# Shaping a Helical Minibinder for a Paenibacillus Kinase

Our starting design is a helical minibinder of 79 residues, set against a serine/threonine protein kinase from Paenibacillus, possibly just one domain of it.

Target: MEMFHFRGTADVIIARQRGRDIAKAIGFGLVDQTIVAYIISELAVKLHSPLSGRGYMVIRTIAGCREESKLGIEVRLFDQFHGLSRVQVSSLEKLVDDMDVIRDRAHGTVMTFRKWLVSPLHID

Starting design: METAEELLDRIEEMDIDELDELKSEILARFPDAVREAAEPVLELFQEAQDRGDLSPEERQVLYQSFMGVLLAIVLEARR

In silico complex, binder last:
Amino acid sequence: MEMFHFRGTADVIIARQRGRDIAKAIGFGLVDQTIVAYIISELAVKLHSPLSGRGYMVIRTIAGCREESKLGIEVRLFDQFHGLSRVQVSSLEKLVDDMDVIRDRAHGTVMTFRKWLVSPLHID
Amino acid sequence: METAEELLDRIEEMDIDELDELKSEILARFPDAVREAAEPVLELFQEAQDRGDLSPEERQVLYQSFMGVLLAIVLEARR
């Protein structure tokens, strides 16, 4: 699990590279690796526009509790000033397997994006 | 010979002019792959470019990430 705050574009570059490296390490193909990097970049830019550092992002690997052998990557965005809405990120929904937006009084808007790897045990 | 991963790493260092040249080259070299596989990504990129609230540095970062996706899709589809 890694946490990222965005004060400038250098932070975006670090987070997107880390997301690409994590996706590669758990076995995502090249297209999915670059999609993960793009999602991170889009979310990070939306978070700190106008570059005020309003929130943070957490990137981690996930496992399906009921679907053994299923691995994935999760990008979670915490926007404590409620500047972002589901509409502003809705175009990213087509690029991921799961998208969720929750408004929470303590943590602000929490947006969750997940992409699941095809199981190594799946039959082809 | 440059691998796909080496080219993706290079993209992350490109400025806007270099990215414009690469985009033109990909569109010219792989028109069928772009038309068949990359159209949804091109639409997303156009929407991102139309935003007026991005600094030049933010535009460059998003463009780099978009070019990574475009290149990956085209390389996977060219076969």
């Amino acid at each position: 699990m890694e946490m990222f705050h965005f004060r400038g574009t250098a932070d975006v570059i670090i987070a997107r590279q880390r997301g690409r490296d994590i996706a590669k390490a758990i076995g995502f193909g090249l297209v999915d690796q670059t999609i993960v990097a793009y999602i991170i970049s889009e979310l990070a830019v939306k978070l700190h526009s106008p570059l005020s550092g309003r929130g943070y992002m957490v990137i981690r690997t996930i496992a399906g509790c009921r679907e053994e052998s299923k691995l994935g990557i999760e990008v979670r965005l915490f926007d404590q000033f409620h500047g972002l809405s589901r509409v502003q990120v809705s175009s990213l929904e087509k690029l991921v397997d799961d998208m969720d937006v929750i408004r929470d009084r303590a943590h602000g808007t929490v947006m969750t994006f997940r992409k699941w790897l095809v199981s190594p045990l799946h039959i082809d | 010979m440059e691998t796909a991963e080496e080219l993706l790493d290079r993209i992350e260092e490109m400025d806007i002019d270099e990215l414009d040249e690469l985009k033109s080259e990909i569109l010219a070299r792989f028109p069928d792959a772009v038309r068949e596989a990359a159209e949804p990504v091109l639409e997303l990129f156009q929407e991102a470019q139309d935003r007026g609230d991005l600094s030049p540095e933010e535009r460059q970062v998003l463009y780099q990430s978009f070019m990574g996706v475009l290149l990956a899709i085209v390389l996977e589809a060219r076969r």

The binder's fourth helix lies across the target's helices, running from target Thr9 and Val45 past Tyr38 to Leu30 and Val31. Its first helix offers acidic side chains to target Arg16, Arg20 and Lys24, while its third reaches target Glu42, Ser91 and Leu95.

Every structure and outcome here comes from computation, and no binding was measured. Each candidate makes one or more swaps in the binder and is compared with the working design, the best so far.

## Candidate 1

Q: Could you say whether Q64Y/F66V/A72T/I73M is a favourable change for binding?

A: No, it is predicted to be very unfavourable, with no reliable placement on the target. Binder Gln64 had hydrogen-bonded to target Arg16, Phe66 grazed target Tyr38, and Ala72 and Ile73 met target Val31. Threonine may crowd the alanine's site, but these swaps cannot be judged separately.

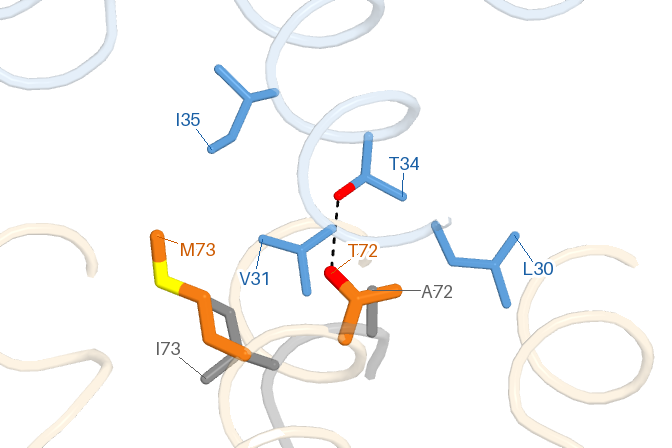
A72T and I73M near target Leu30, Val31, Thr34 and Ile35, with old side chains gray, new ones orange and target residues blue. Only one of the repeated predictions is pictured each time, with dashes for its possible hydrogen bonds; the text goes by what most predictions agree on, which may be fewer bonds.

## Candidate 2

Q: Is binding enhanced by A4G/L8E/R51M/F66R?

A: No, predicted binding is greatly diminished, and the pose becomes uncertain. L8E puts a charge where leucine rested on target Leu30 and Thr34, while R51M removes a salt bridge to target Glu42. Binder Ala4 and Phe66 had made only glancing contact. Burying a charge is one plausible cause.

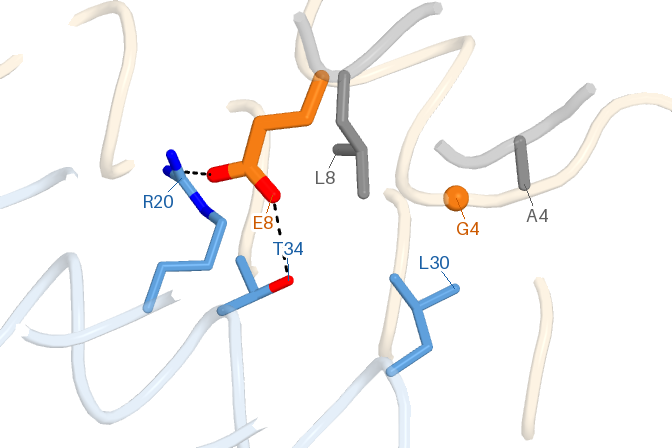
L8E and A4G beside target Arg20, Leu30 and Thr34.

## Candidate 3

Q: Which label fits L8I/D20R/V61S/L62A: beneficial, detrimental or neutral?

A: Strongly detrimental, by prediction. Binder Ser61 adds a hydrogen bond to target Arg16 but gives up valine's packing on target Thr9, Val12 and Ile13. Binder Ala62 only brushes target Glu42, where leucine also covered target Ser41 and Val45. Binder Ile8 keeps leucine's contacts and position 20 has no lasting partner, so lost nonpolar packing is the likeliest cost.

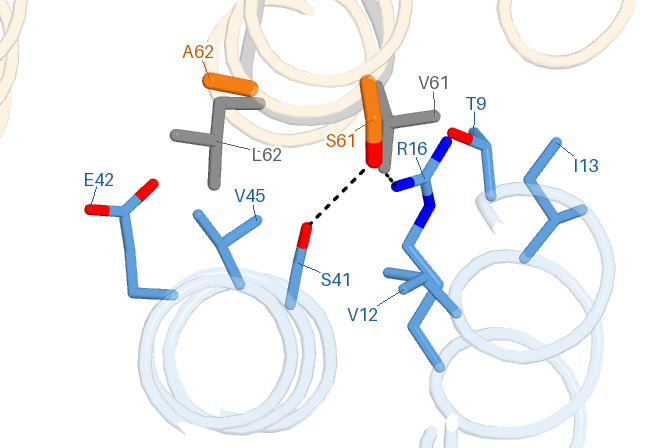
V61S and L62A with target Thr9, Val12, Ile13, Arg16, Ser41, Glu42 and Val45.

## Candidate 4

Q: Is binding preserved, improved or reduced following D9R/D53Q/E57Q/V69P?

A: Sharply reduced in the model, which finds no convincing pose. Arginine replaces the aspartate that paired with target Arg20, inviting repulsion. Proline may distort the fourth helix where valine met target Thr34, Ile35 and Tyr38. Binder Glu57 had touched target Thr9, and Asp53 had no stable contact.

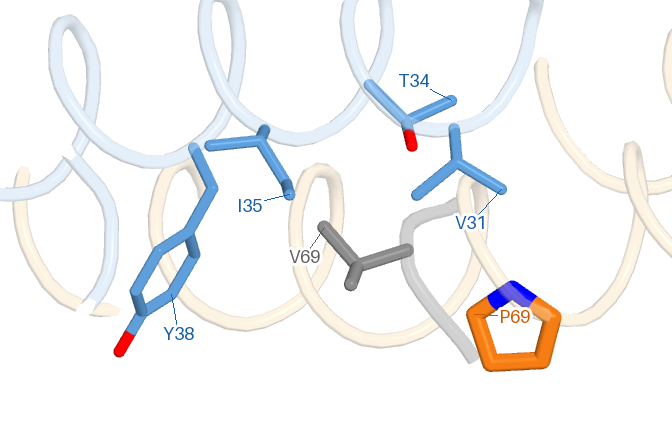
V69P, overlaid on the earlier design's pose, with target Val31, Thr34, Ile35 and Tyr38.

## Candidate 5

Q: Would you call E76L favourable for binding?

A: No, the prediction is strongly unfavourable. Leucine sits against target Val31 just as glutamate did. Elsewhere, binder Leu44 gains target Tyr38 and binder Val61 loses target Thr9. These small shifts do not explain so large a drop.

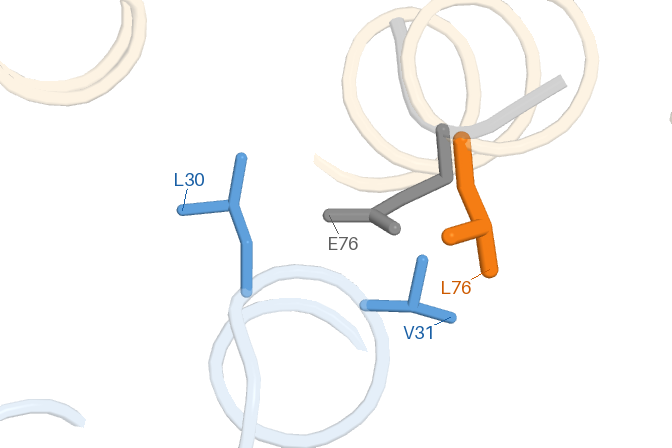
E76L beside target Leu30 and Val31.

## Candidate 6

Q: Does A4S enhance binding?

A: No, predicted binding is essentially unaltered. Serine, like alanine, only skims target Leu30, so its hydroxyl probably matters little at this edge. Binder Glu57 slips off target Thr9 without evident cost. We keep alanine.

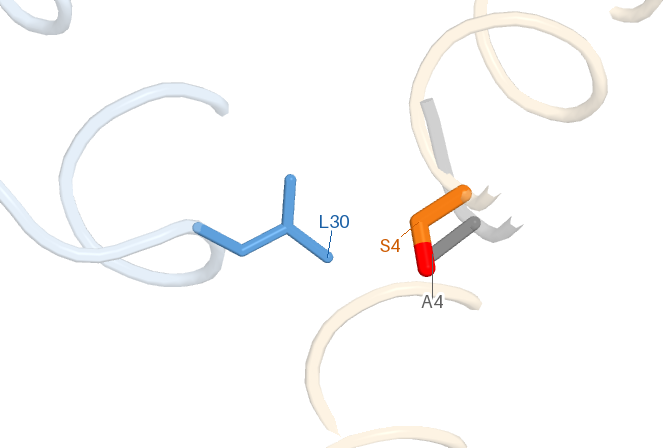
A4S next to target Leu30.

## Candidate 7

Q: Choose one label for L62Y: beneficial, detrimental or neutral?

A: Detrimental, with a large predicted loss and no dependable pose. Leucine fitted against target Ser41, Glu42 and Val45. A rigid aromatic ring probably needs more room than this stretch of target helix allows.

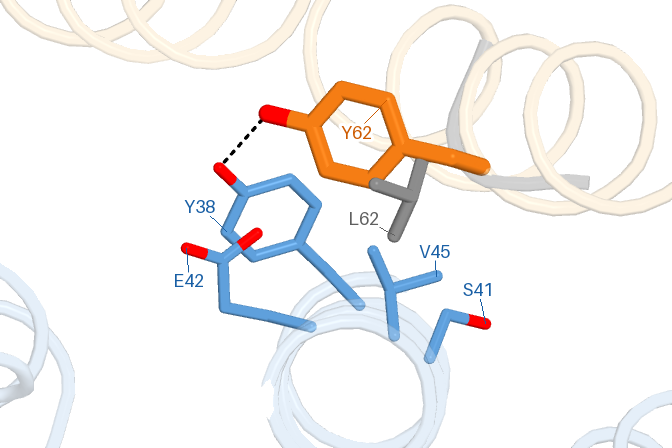
L62Y with target Tyr38, Ser41, Glu42 and Val45.

## Candidate 8

Q: Following S65V, is binding preserved, improved or reduced?

A: It is predicted to be greatly reduced, and the binder cannot be placed with confidence. Serine lay against target Tyr38 while hydrogen-bonding to target Arg16 and Ser41. Valine has no hydroxyl for those bonds, and its branch close to the backbone may crowd the site.

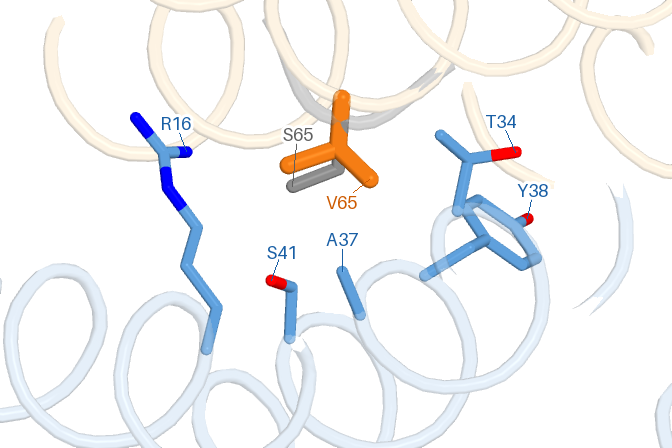
S65V among target Arg16, Thr34, Ala37, Tyr38 and Ser41.

## Candidate 9

Q: May I ask whether A72R is a favourable change?

A: No, it is computed to be highly unfavourable, leaving the pose unresolved. Alanine's methyl group nestled among target Leu30, Val31 and Thr34. A long, charged side chain seems ill suited to that close, largely nonpolar spot.

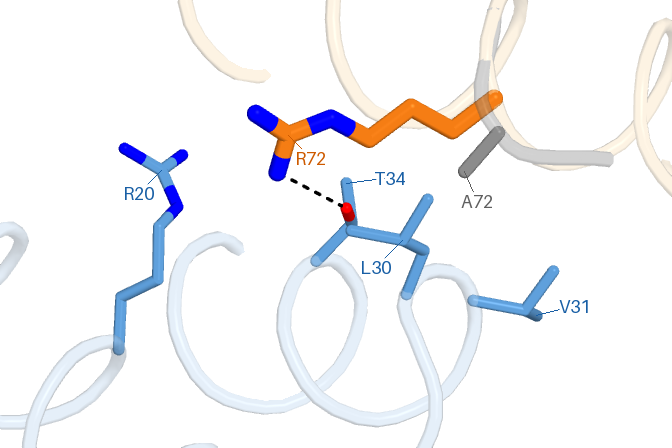
A72R near target Arg20, Leu30, Val31 and Thr34.

## Candidate 10

Q: Is binding enhanced by the L8I/E21A/V61I/R78Q variant?

A: Yes, predicted binding is enhanced. Binder Ile61 retains valine's contacts with target Thr9, Val12, Ile13 and Arg16, and its extra carbon may fill the space better. Binder Ile8 still meets target Leu30 and Thr34, while positions 21 and 78 make no lasting contact. Binder Glu12 gains packing on target Arg20 as Gln64 loses its packing on target Arg16. No swap can take sole credit, and all four enter the working design.

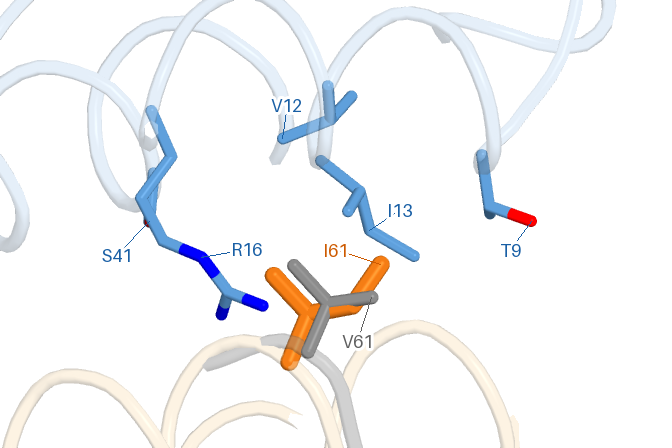
V61I with target Thr9, Val12, Ile13, Arg16 and Ser41.

## Candidate 11

Q: Is L44A beneficial, detrimental or neutral?

A: Beneficial, according to the prediction. Leucine lay on target Ser91 and Leu95, whereas alanine meets target Ser91 and Tyr38. Binder Val41 now reaches target Tyr38 and Leu95, and binder Glu43 forms a salt bridge with target Lys94. The smaller side chain apparently lets the third helix settle closer, although binder Ile61 loses target Val12 and Leu62 loses target Val45. We carry L44A forward.

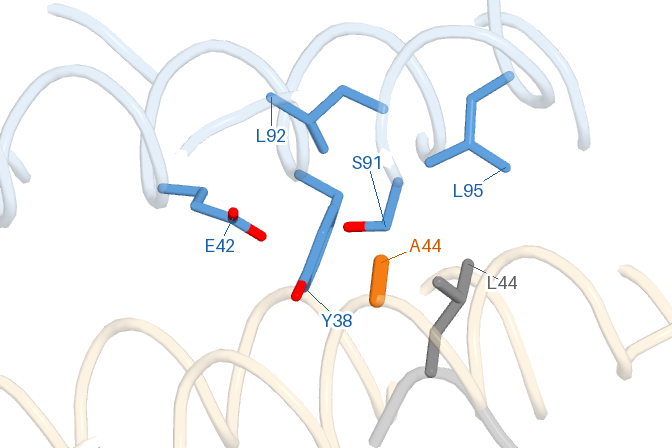
L44A with target Tyr38, Glu42, Ser91, Leu92 and Leu95.

## Candidate 12

Q: Does F45Y/E47V/Q64E/S65P preserve, improve or reduce binding?

A: It reduces predicted binding. Binder Tyr45 keeps phenylalanine's hold on target Tyr38, and Glu64 turns a hydrogen bond with target Arg16 into a salt bridge. However, binder Val47 loses the hydrogen bond to target Ser91, and Pro65, resting on target Ala37 and Tyr38, loses the one to target Ser41. Binder Glu12 also loses its bridge to target Arg20. These losses may together outweigh the new charge pair.

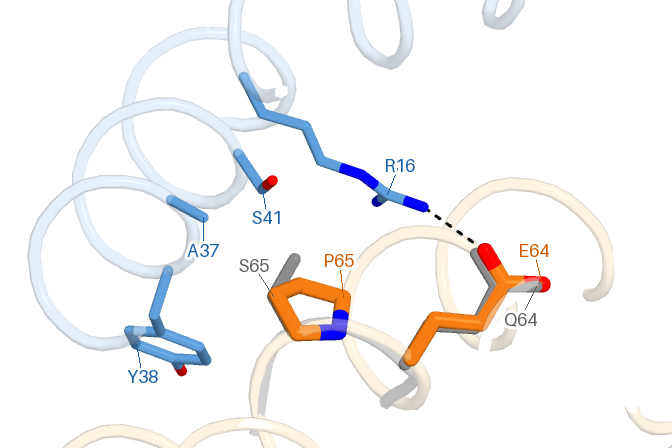
S65P and Q64E near target Arg16, Ala37, Tyr38 and Ser41.

## Candidate 13

Q: Could you tell me whether E5T is favourable?

A: It is predicted to be neutral, neither helpful nor harmful. Glutamate's salt bridge and packing with target Lys24 give way to a hydrogen bond from threonine, and binder Ala4 takes over from Ile8 on target Leu30. A polar partner seems enough for this lysine. Glutamate stays.

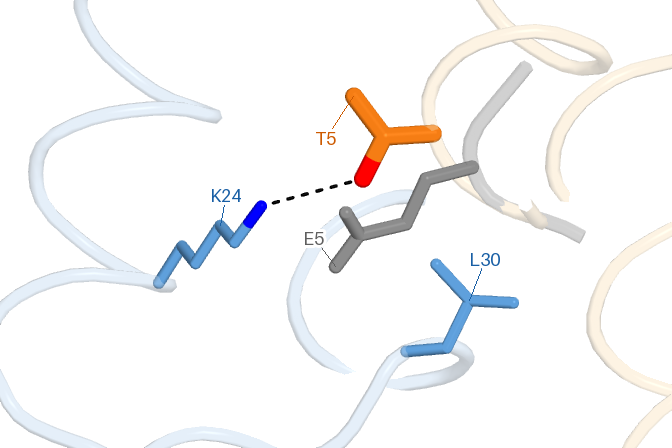
E5T beside target Lys24 and Leu30.

## Candidate 14

Q: Is binding enhanced by D9P/V41W/E47Y/L62F?

A: No, it is expected to be much diminished, and no trustworthy pose emerges. Proline removes the bridge to target Arg20. Large rings replace binder Val41 against target Tyr38 and Leu95, Glu47 at target Ser91, and Leu62 against target Tyr38, Ser41 and Glu42. The last echoes L62Y, though any of these swaps could contribute.

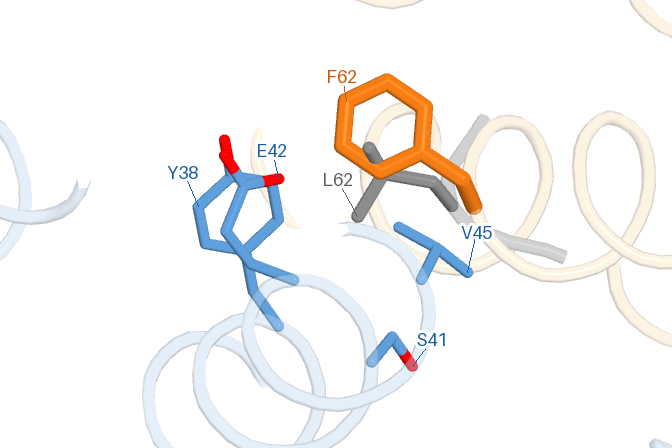
L62F with target Tyr38, Ser41, Glu42 and Val45.

## Candidate 15

Q: How would you label E5W/D9V/E57D/E76D: beneficial, detrimental or neutral?

A: Severely detrimental in the model, with the binder's position left in doubt. The first two swaps remove the acids paired with target Lys24 and Arg20. The others shorten side chains that reached target Thr9 and Val31. Lost charge pairing may matter, but the causes remain entangled.

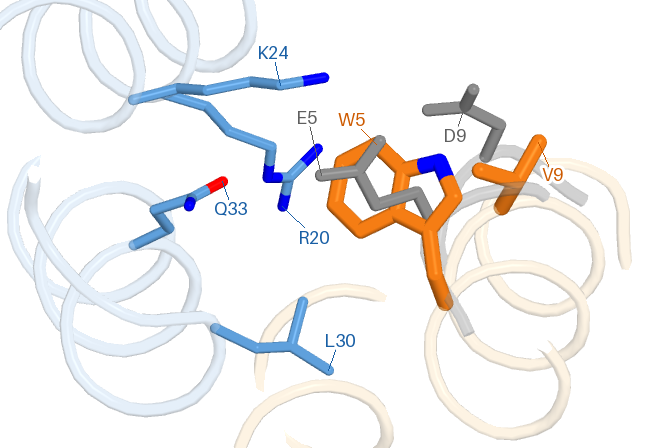
E5W and D9V near target Arg20, Lys24, Leu30 and Gln33.

## Candidate 16

Q: Is binding preserved, improved or reduced following V41I?

A: Preserved, by prediction. Isoleucine covers target Tyr38 and Leu95 as valine did, while binder Phe45 loses its packing on that tyrosine. The extra carbon seems to fit without adding anything, so valine remains.

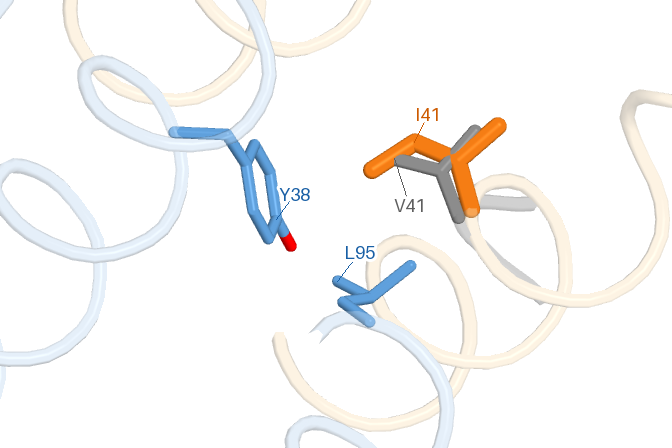
V41I against target Tyr38 and Leu95.

## Candidate 17

Q: Would you say G68A is a favourable change?

A: The prediction is neutral. Alanine rests on target Thr34, which glycine scarcely reached, and binder Arg51 picks up target Lys46. There appears to be room for a methyl group, but added contact need not bring a gain. We keep glycine.

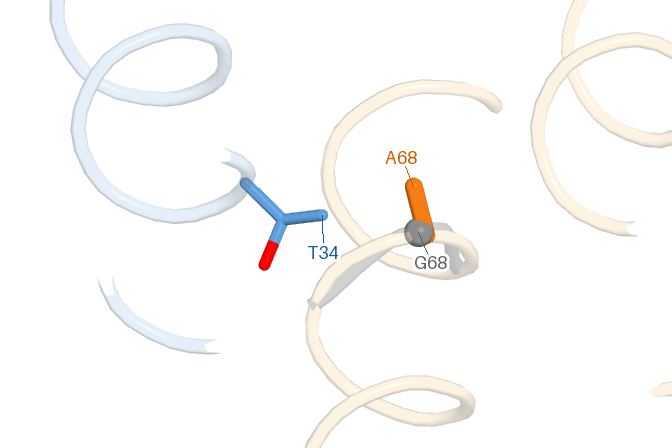
G68A next to target Thr34.

## Candidate 18

Q: Does the V69W variant enhance binding?

A: No, predicted binding is diminished. Valine met target Thr34 and Ile35, while tryptophan leaves Thr34 and spreads over target Ile35, Tyr38 and Leu95. Binder Val41 loses those last two partners, and Glu43 loses its bridge to target Lys94. The ring probably displaces the third helix, undoing gains that came with L44A, even though binder Arg51 regains target Glu42 and Leu62 regains target Val45.

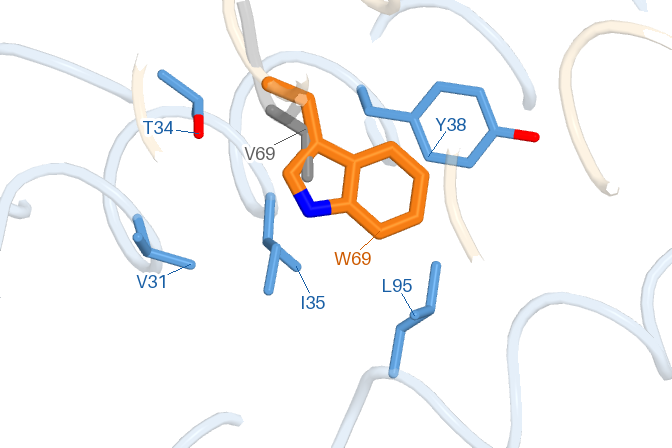
V69W with target Val31, Thr34, Ile35, Tyr38 and Leu95.

## The resulting design

The best design overall is candidate 11, carrying L8I/E21A/L44A/V61I/R78Q. It is predicted to bind far better than the starting design, and its modelled interface is confident.

Final design: METAEELIDRIEEMDIDELDALKSEILARFPDAVREAAEPVLEAFQEAQDRGDLSPEERQILYQSFMGVLLAIVLEAQR

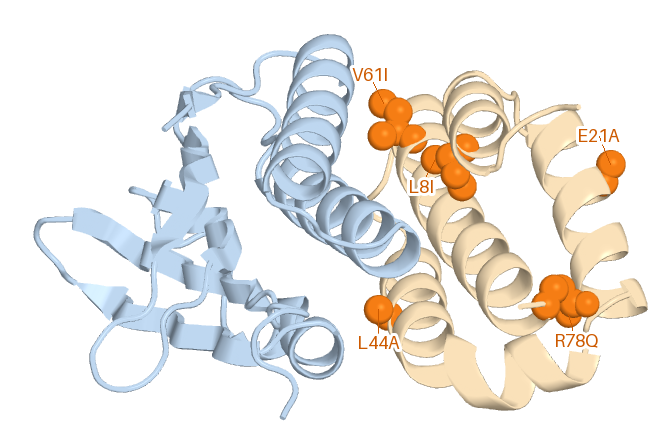
The whole final complex, with the target pale blue, the binder pale orange and side chains that differ from the start as orange spheres.

## What this target wants

The predictions favour a closely fitted fourth helix. That means binder Ile61 on target Thr9 and Ile13, Leu62 along target Tyr38, Ser41 and Glu42, and Val69 on target Thr34 and Ile35. Small residues belong between and beyond them: Ser65, hydrogen-bonded to target Ser41, and Ala72 against target Leu30, Val31 and Thr34. Glutamate is preferred to leucine at binder position 76, for reasons the contacts leave open.

On the third helix, they favour alanine at 44, with valine or isoleucine at 41 covering target Tyr38 and Leu95, and Glu43 reaching target Lys94. On the first, the best design keeps a nonpolar residue at 8 and the acids Asp9 and Glu12 facing the target's arginines, though none was tested alone. Binder positions 4, 5 and 68 tolerate the modest swaps tried.

The predictions argue against aromatic rings at binder positions 62 and 69, valine at 65 and arginine at 72. With less certainty, because these swaps came in groups, they also discourage prolines in the contacting helices and shrinking the side chains at 61 and 62.